Side-chain changes in a minibinder for a putative pre-16S rRNA nuclease

The target is the putative pre-16S rRNA nuclease of Colwellia psychrerythraea.

Target sequence: MSTKTKSPIGQRTVIGFDFGKKYIGVAVGQEMTGSATPLGSVKATDGIPHWDNLAKYLKEWQPDFIVVGLPLNMDGSEQQLTLDAKKFGNRIHGRFGIQVEFQDERLTTADAKEQLFARGGFKNLKKDNIDAESARLIIESYFEQQYT

Starting binder, 79 residues: LSDEEIEALLKYAEREMSKLSRKIAEVRAEMSSPSGRDRGRGERRRLAMRLSFLEYQLSQFQKAYDRLAAELERRRRAR

A model of the two together, with the target as the first chain:
Amino acid sequence: MSTKTKSPIGQRTVIGFDFGKKYIGVAVGQEMTGSATPLGSVKATDGIPHWDNLAKYLKEWQPDFIVVGLPLNMDGSEQQLTLDAKKFGNRIHGRFGIQVEFQDERLTTADAKEQLFARGGFKNLKKDNIDAESARLIIESYFEQQYT
Amino acid sequence: LSDEEIEALLKYAEREMSKLSRKIAEVRAEMSSPSGRDRGRGERRRLAMRLSFLEYQLSQFQKAYDRLAAELERRRRAR
């Protein structure tokens, strides 16, 4: 029996992941603000995260649930990376008992570039920043879908 | 949202902002301490980025708090 994920309206905290086989972007979101903030990234080996580093984010933020981006093909079909992302989510649920939901990433990359450009202005963004910003947009897209 | 739900969100936001204020104070104290000033340039930059991050989060909660408080006040006046 999992921990109840039902929180009062607007009070849930979420951790979002932008899955990658070498690096996994991490962000935290808050329903009350409707916004998310990039946190950083977790190194992975062939899609297996360095669990101690991932666990630090979960301990610090104590999310009510997890959102993992699903990197679907533009036509909605799955690719190998999609399957790996689902496996990653299942491993989180198995290890930590936290409910995991998946969010379609097909529009997130374009939005991520737009928002990074607006937010950073003239500065170049490093790879870790891009991964964490992508995770932020996964969360914000999830919030938009739930409340639109 | 009911008035009760708005009040619960306001209390929640107050708790979260209090937590963030404590973290901000801790980071500022670390940046000003002798050991903090002896850290390398990269570590000092990391502390500054953490401070910026926390301050941004606090501002987002403050904005949400202000909106909800104003809405509750508007409802009270309407009754």

All structures and binding outcomes described here come from computation, and none has been measured.

The first design makes the change Y12W in the binder's first helix. Tyr12 hydrogen-bonds to the target's Thr13, Gln30 and Gln11 backbone, and packs against Gln11, Gln30 and Met32. Predicted affinity turns out about unchanged, so the starting binder remains the baseline, the best design so far. Tryptophan keeps the packing on Gln11 and Met32 but loses the hydrogen bonds, which this pose seems to tolerate.

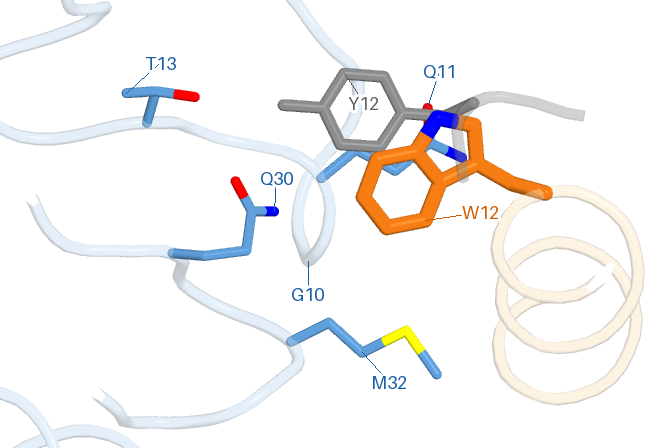
Y12W near target Gln11, Gln30 and Met32, with the old side chain gray, the new one orange and target residues blue. In every panel, a dashed line is a polar contact in that particular model; some don't hold up in repeat predictions, and the text doesn't count them.

L9D alters the same helix, where Leu9 rests against the target's Gly10, Gln11 and Met32. The variant is predicted to bind less tightly than the baseline and is dropped. No reliable pose emerges, but a short, charged side chain is plausibly a poor partner for methionine.

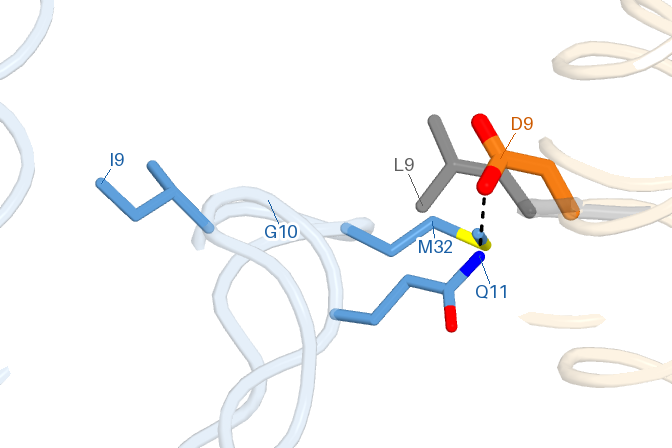
L9D near target Gly10, Gln11 and Met32.

R46W lies in the binder's third helix, at an arginine with no consistent target contact. The computed consequence is a gain in binding, and this design becomes the baseline. The pose shifts and Trp46 packs on the target's Asn129. Binder Lys23, Met49 and Phe53 gain contacts with target Trp61, Leu125 and Pro38, respectively, while binder Leu9 leaves Met32. The broad ring probably helps by adding packing surface, though its effect cannot be separated from the rearrangement.

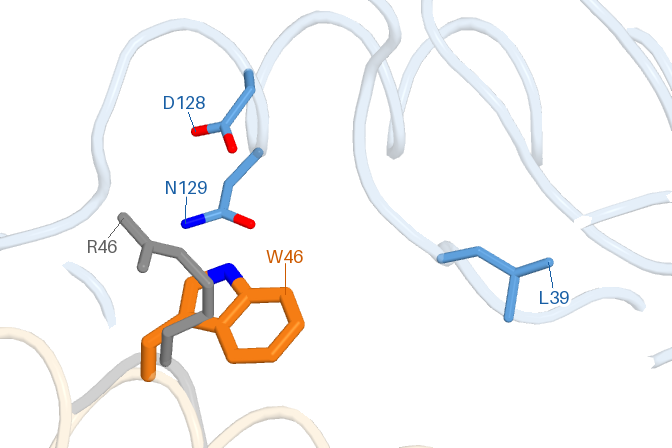
R46W near target Leu39, Asp128 and Asn129, with the old binder laid onto the new pose.

Q57F replaces a third-helix glutamine that now lies against the target's Thr37. The result is predicted to be a far worse binder, and Gln57 stays. The complex cannot be placed with confidence, so crowding by the rigid ring is only a possible cause.

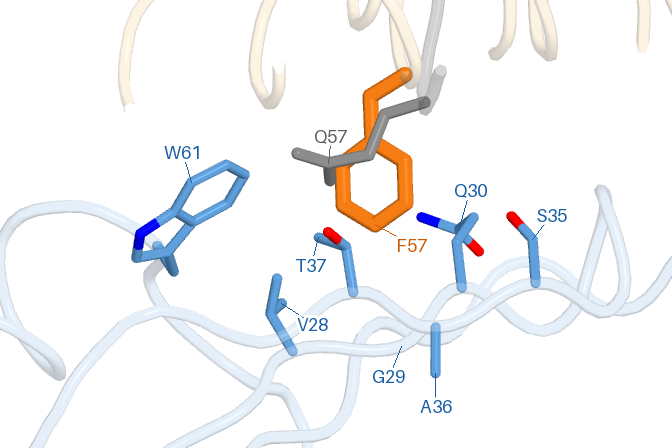
Q57F near target Gln30, Thr37 and Trp61.

Next door, Y56F removes the hydroxyl from a binder tyrosine that grazes the target's Ser35 and Thr37. Relative to the baseline, predicted binding is much poorer, and the change is discarded. There is no dependable pose, and such faint original contacts do not explain the loss.

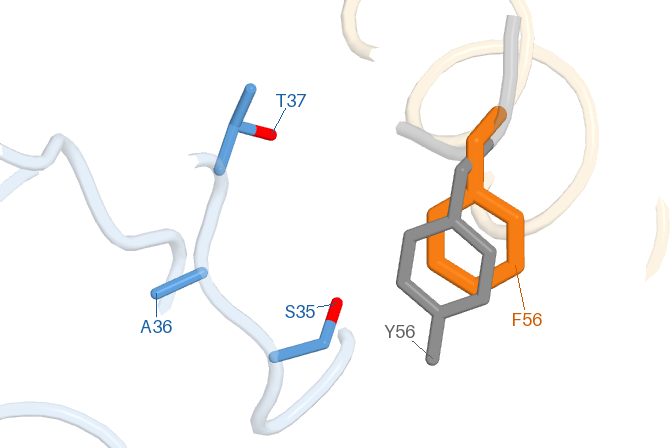
Y56F beside target Ser35, Ala36 and Thr37.

Y12W is now tried alongside Trp46. Here binder Tyr12 hydrogen-bonds to the target's Gln30 and Gln11 backbone and packs on Gln11 and Met32. The calculations indicate that the change strongly disfavors complex formation, so tyrosine is kept. The variant has no trustworthy pose. The shifted binder may depend more on these hydrogen bonds than the starting one does.

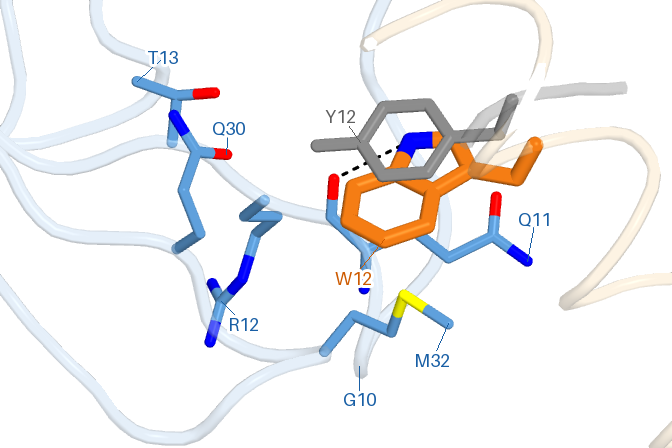
Y12W in the Trp46 binder, near target Gln11, Gln30 and Met32.

F53V shrinks a third-helix residue that packs against the target's Thr37, Pro38 and Phe122. Predicted affinity turns out far higher, making R46W+F53V the baseline. The pose shifts again, and Val53 sits against target Thr37, Leu39 and Trp61. Binder Trp46 now meets target Lys56 and Tyr57, and binder Met49 trades Leu125 for Leu39. Binder Lys23 gives up its contact with Trp61 and a salt bridge to Glu60. The compact, nonpolar valine probably lets the helix settle across the target's strand and neighboring helix, improving the fit of several residues at once.

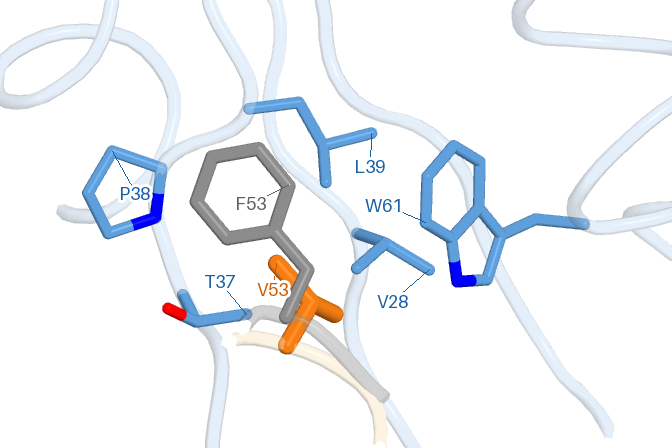
F53V near target Thr37, Leu39 and Trp61, with the old binder laid onto the new pose.

Y12D returns to the binder's Tyr12, which in this baseline hydrogen-bonds to the backbone of target Gln11 and packs on Gln11 and Met32. The modelled complex is much weaker, and the change is rejected. Aspartate still touches and hydrogen-bonds to Gln11, but the backbone bond and Met32 contact disappear, as does binder Leu9's contact with Gln11. A polar contact alone apparently cannot replace the ring.

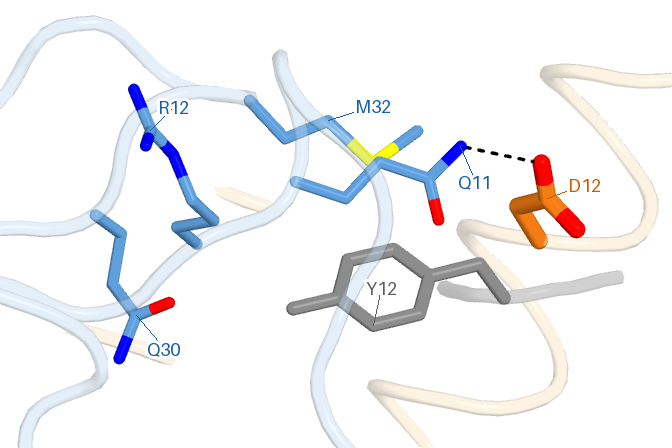
Y12D near target Gln11 and Met32.

V53R puts a long, charged side chain where the binder's valine meets target Thr37, Leu39 and Trp61. The predicted effect is a large loss, and valine stays. Arginine touches Thr37 and Pro38, as phenylalanine did. Binder Lys23 regains its salt bridge, but Trp46 loses target Lys56 and Tyr57, and Met49 loses Leu39. Both larger residues thus seem to prevent the seating that valine allows.

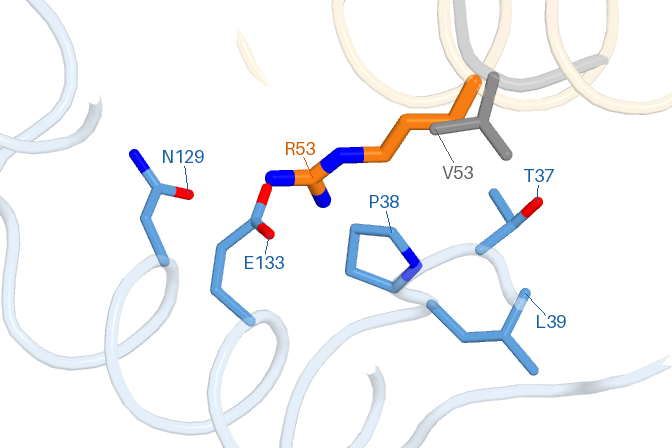
V53R near target Thr37, Pro38 and Leu39, with the old binder laid onto the new pose.

Q60L changes a third-helix glutamine that packs on the target's Thr33 and Ser35. This is predicted to be a worse binder and is set aside. Leucine retains only Thr33, although binder Gln57 gains hydrogen bonds to target Gln30 and Thr37. The two hydroxyl-bearing target residues may prefer a longer, polar neighbor.

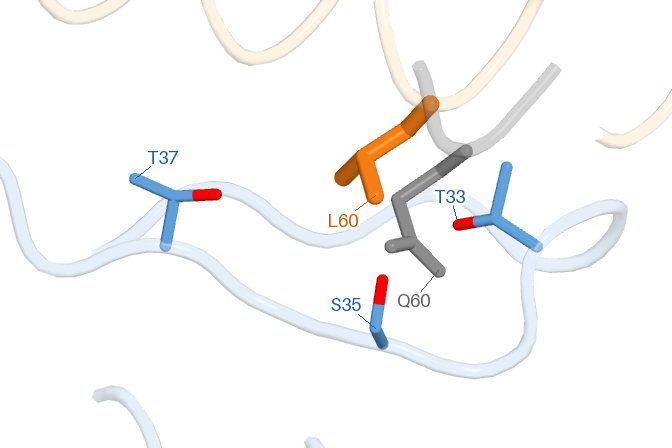
Q60L near target Thr33, Ser35 and Thr37.

A8Y enlarges a first-helix alanine that only brushes the target's Gln11. Compared with the baseline, expected binding is far poorer, so alanine remains. Tyr8 packs on Gln11, while binder Leu9 loses its own contact there. The ring may displace a more useful interaction than it supplies.

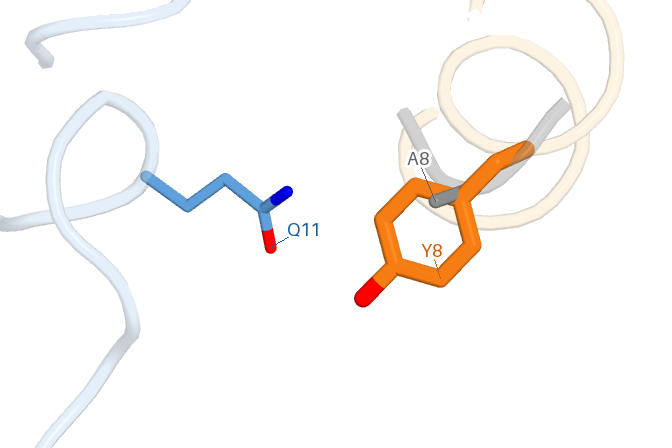
A8Y beside target Gln11.

Q60E gives a negative charge to the binder position facing target Thr33 and Ser35. The calculations indicate a roughly neutral effect, and the baseline stands. Glutamate keeps both contacts, suggesting that glutamine's shape and polarity matter more than its lack of charge.

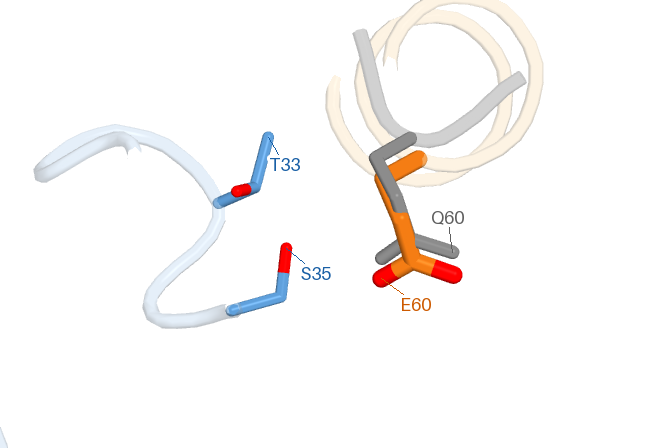
Q60E beside target Thr33 and Ser35.

Y12W is next tested in the R46W+F53V binder, replacing the tyrosine that bonds to the target's Gln11 backbone and packs on Gln11 and Met32. Predicted affinity turns out far lower, and the change is not kept. Tryptophan packs on both residues but lacks the hydrogen bond, and binder Ala13 loses Met32. Extra aromatic surface does not appear to compensate in this pose.

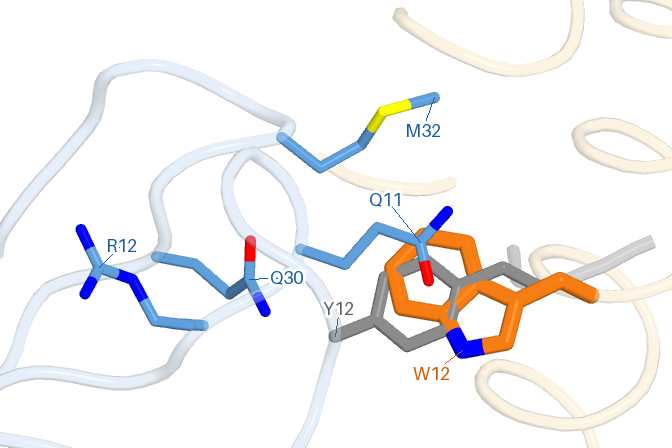
Y12W in the R46W+F53V binder, near target Gln11 and Met32.

M49Q alters a third-helix methionine lying against the target's Leu39 and Trp61. The variant is computed to bind less tightly and is dropped. Glutamine makes no lasting contact, and binder Trp46 loses target Lys56. A polar amide probably suits this hydrophobic surface poorly.

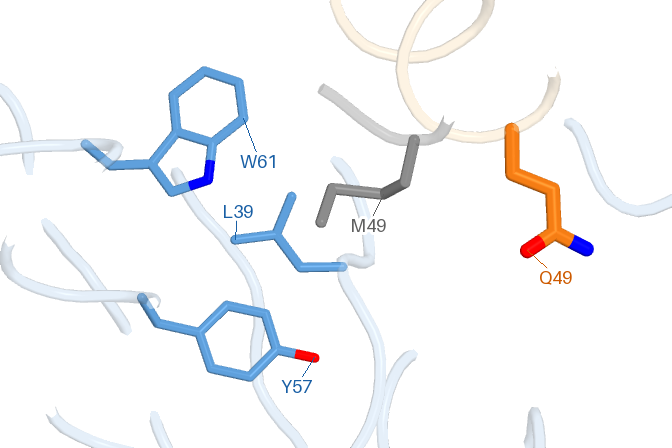
M49Q near target Leu39, Tyr57 and Trp61.

Y56F is tried on the present baseline, where binder Tyr56 packs on target Thr37. The prediction shows no real difference, so tyrosine stays. Phenylalanine touches both Ser35 and Thr37. The hydroxyl seems dispensable here, and the contrast with the earlier Y56F design shows how much an outcome can depend on the surrounding design.

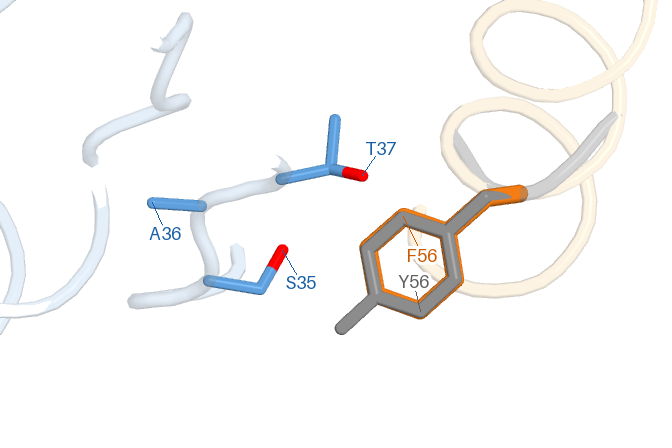
Y56F in the R46W+F53V binder, beside target Ser35, Ala36 and Thr37.

L1A trims the binder's first residue, a loop leucine without steady target contact. The model rates this a neutral change, and it is not carried forward. Alanine also makes no steady contact, as expected of a position outside the interface.

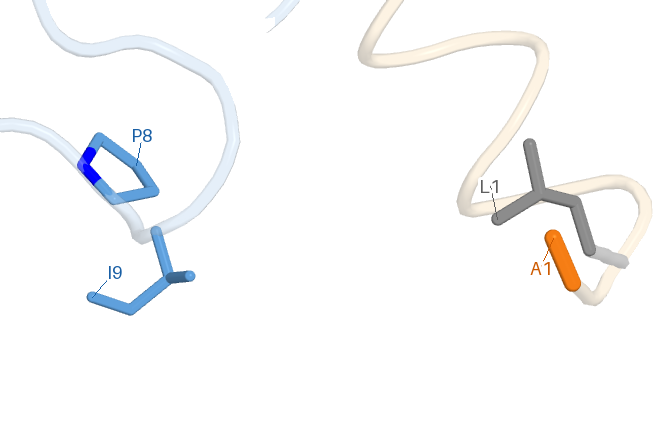
L1A with target Pro8 and Ile9.

Y12L substitutes an aliphatic side chain for the binder tyrosine that packs on target Gln11 and Met32 and bonds to the Gln11 backbone. Relative to the baseline, it makes a far poorer predicted binder and is discarded. Leucine preserves both packing contacts but not the hydrogen bond. All three replacements on this baseline lose that bond, which points to it as a likely anchor.

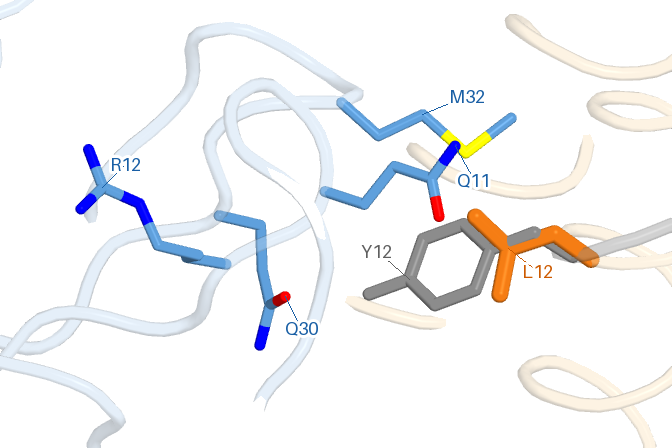
Y12L near target Gln11 and Met32.

M49N places a short amide where the binder's methionine covers target Leu39 and Trp61. The calculations indicate that it strongly disfavors binding, and methionine remains. Asparagine hydrogen-bonds to the Leu39 backbone but loses the packing, while binder Trp46 and Gln60 lose target Lys56 and Ser35, respectively. One new hydrogen bond apparently cannot repay these losses.

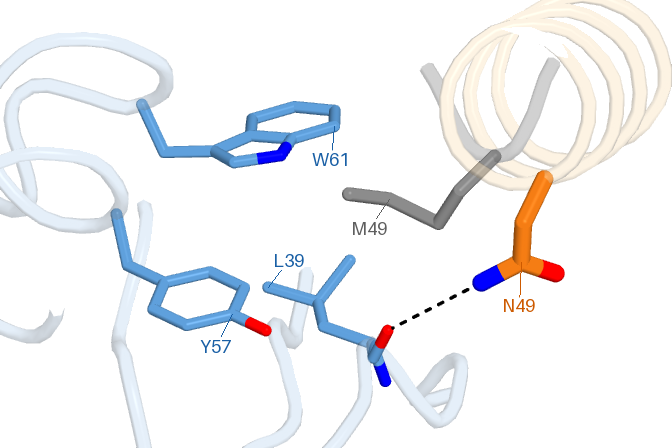
M49N near target Leu39, Tyr57 and Trp61.

M49T puts a small, branched residue at the same binder position, facing target Leu39 and Trp61. Predicted affinity turns out about the same, leaving the baseline in place. Threonine only skims Leu39, so methionine's full packing is not essential. Unlike the amides, it spares the contact between binder Trp46 and target Lys56, which may explain the tolerance.

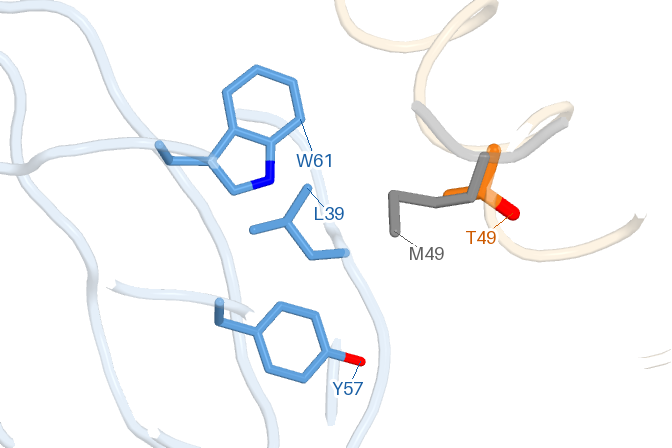
M49T near target Leu39, Tyr57 and Trp61.

The best design overall is R46W+F53V, with a confidently modelled interface and far better predicted binding than the start.

Final binder: LSDEEIEALLKYAEREMSKLSRKIAEVRAEMSSPSGRDRGRGERRWLAMRLSVLEYQLSQFQKAYDRLAAELERRRRAR

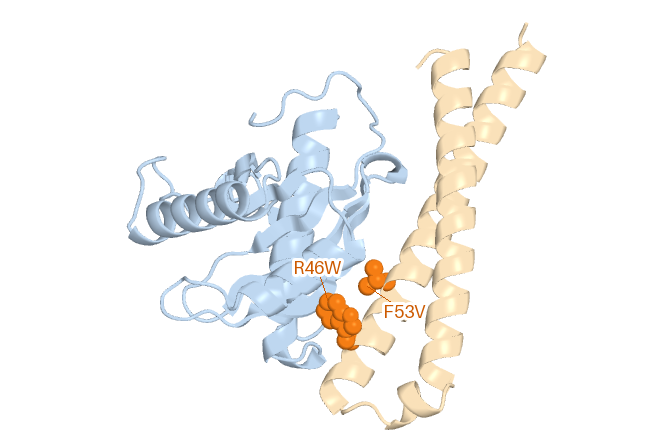
The whole final complex, with the target pale blue, the binder pale orange and the side chains that differ from the start as orange spheres.

The predictions favor a binder that covers two neighboring parts of this target. Around target Gln11 and Met32, they favor Tyr12 for its combination of packing and a backbone hydrogen bond, supported by nonpolar Leu9 and Ala13, with a small residue at position 8. On the surface formed by target Thr37, Leu39, Lys56, Tyr57 and Trp61, they favor a compact, hydrophobic Val53, a broad Trp46, and methionine or threonine at position 49. Binder Gln60, or equally glutamate, suits target Thr33 and Ser35, and either tyrosine or phenylalanine serves at position 56 in the final pose. Binder Arg50 forms a salt bridge with target Glu60, and Phe61 packs on target Gln30, Met32 and Thr33, though neither is tested by substitution.

The predictions disfavor replacing the binder's Tyr12, large side chains at positions 8 and 53, amides at 49 and leucine at 60. Aspartate at 9 and phenylalanine at 57 also fare poorly, though each is tried only on an earlier baseline and may behave differently once the pose has moved.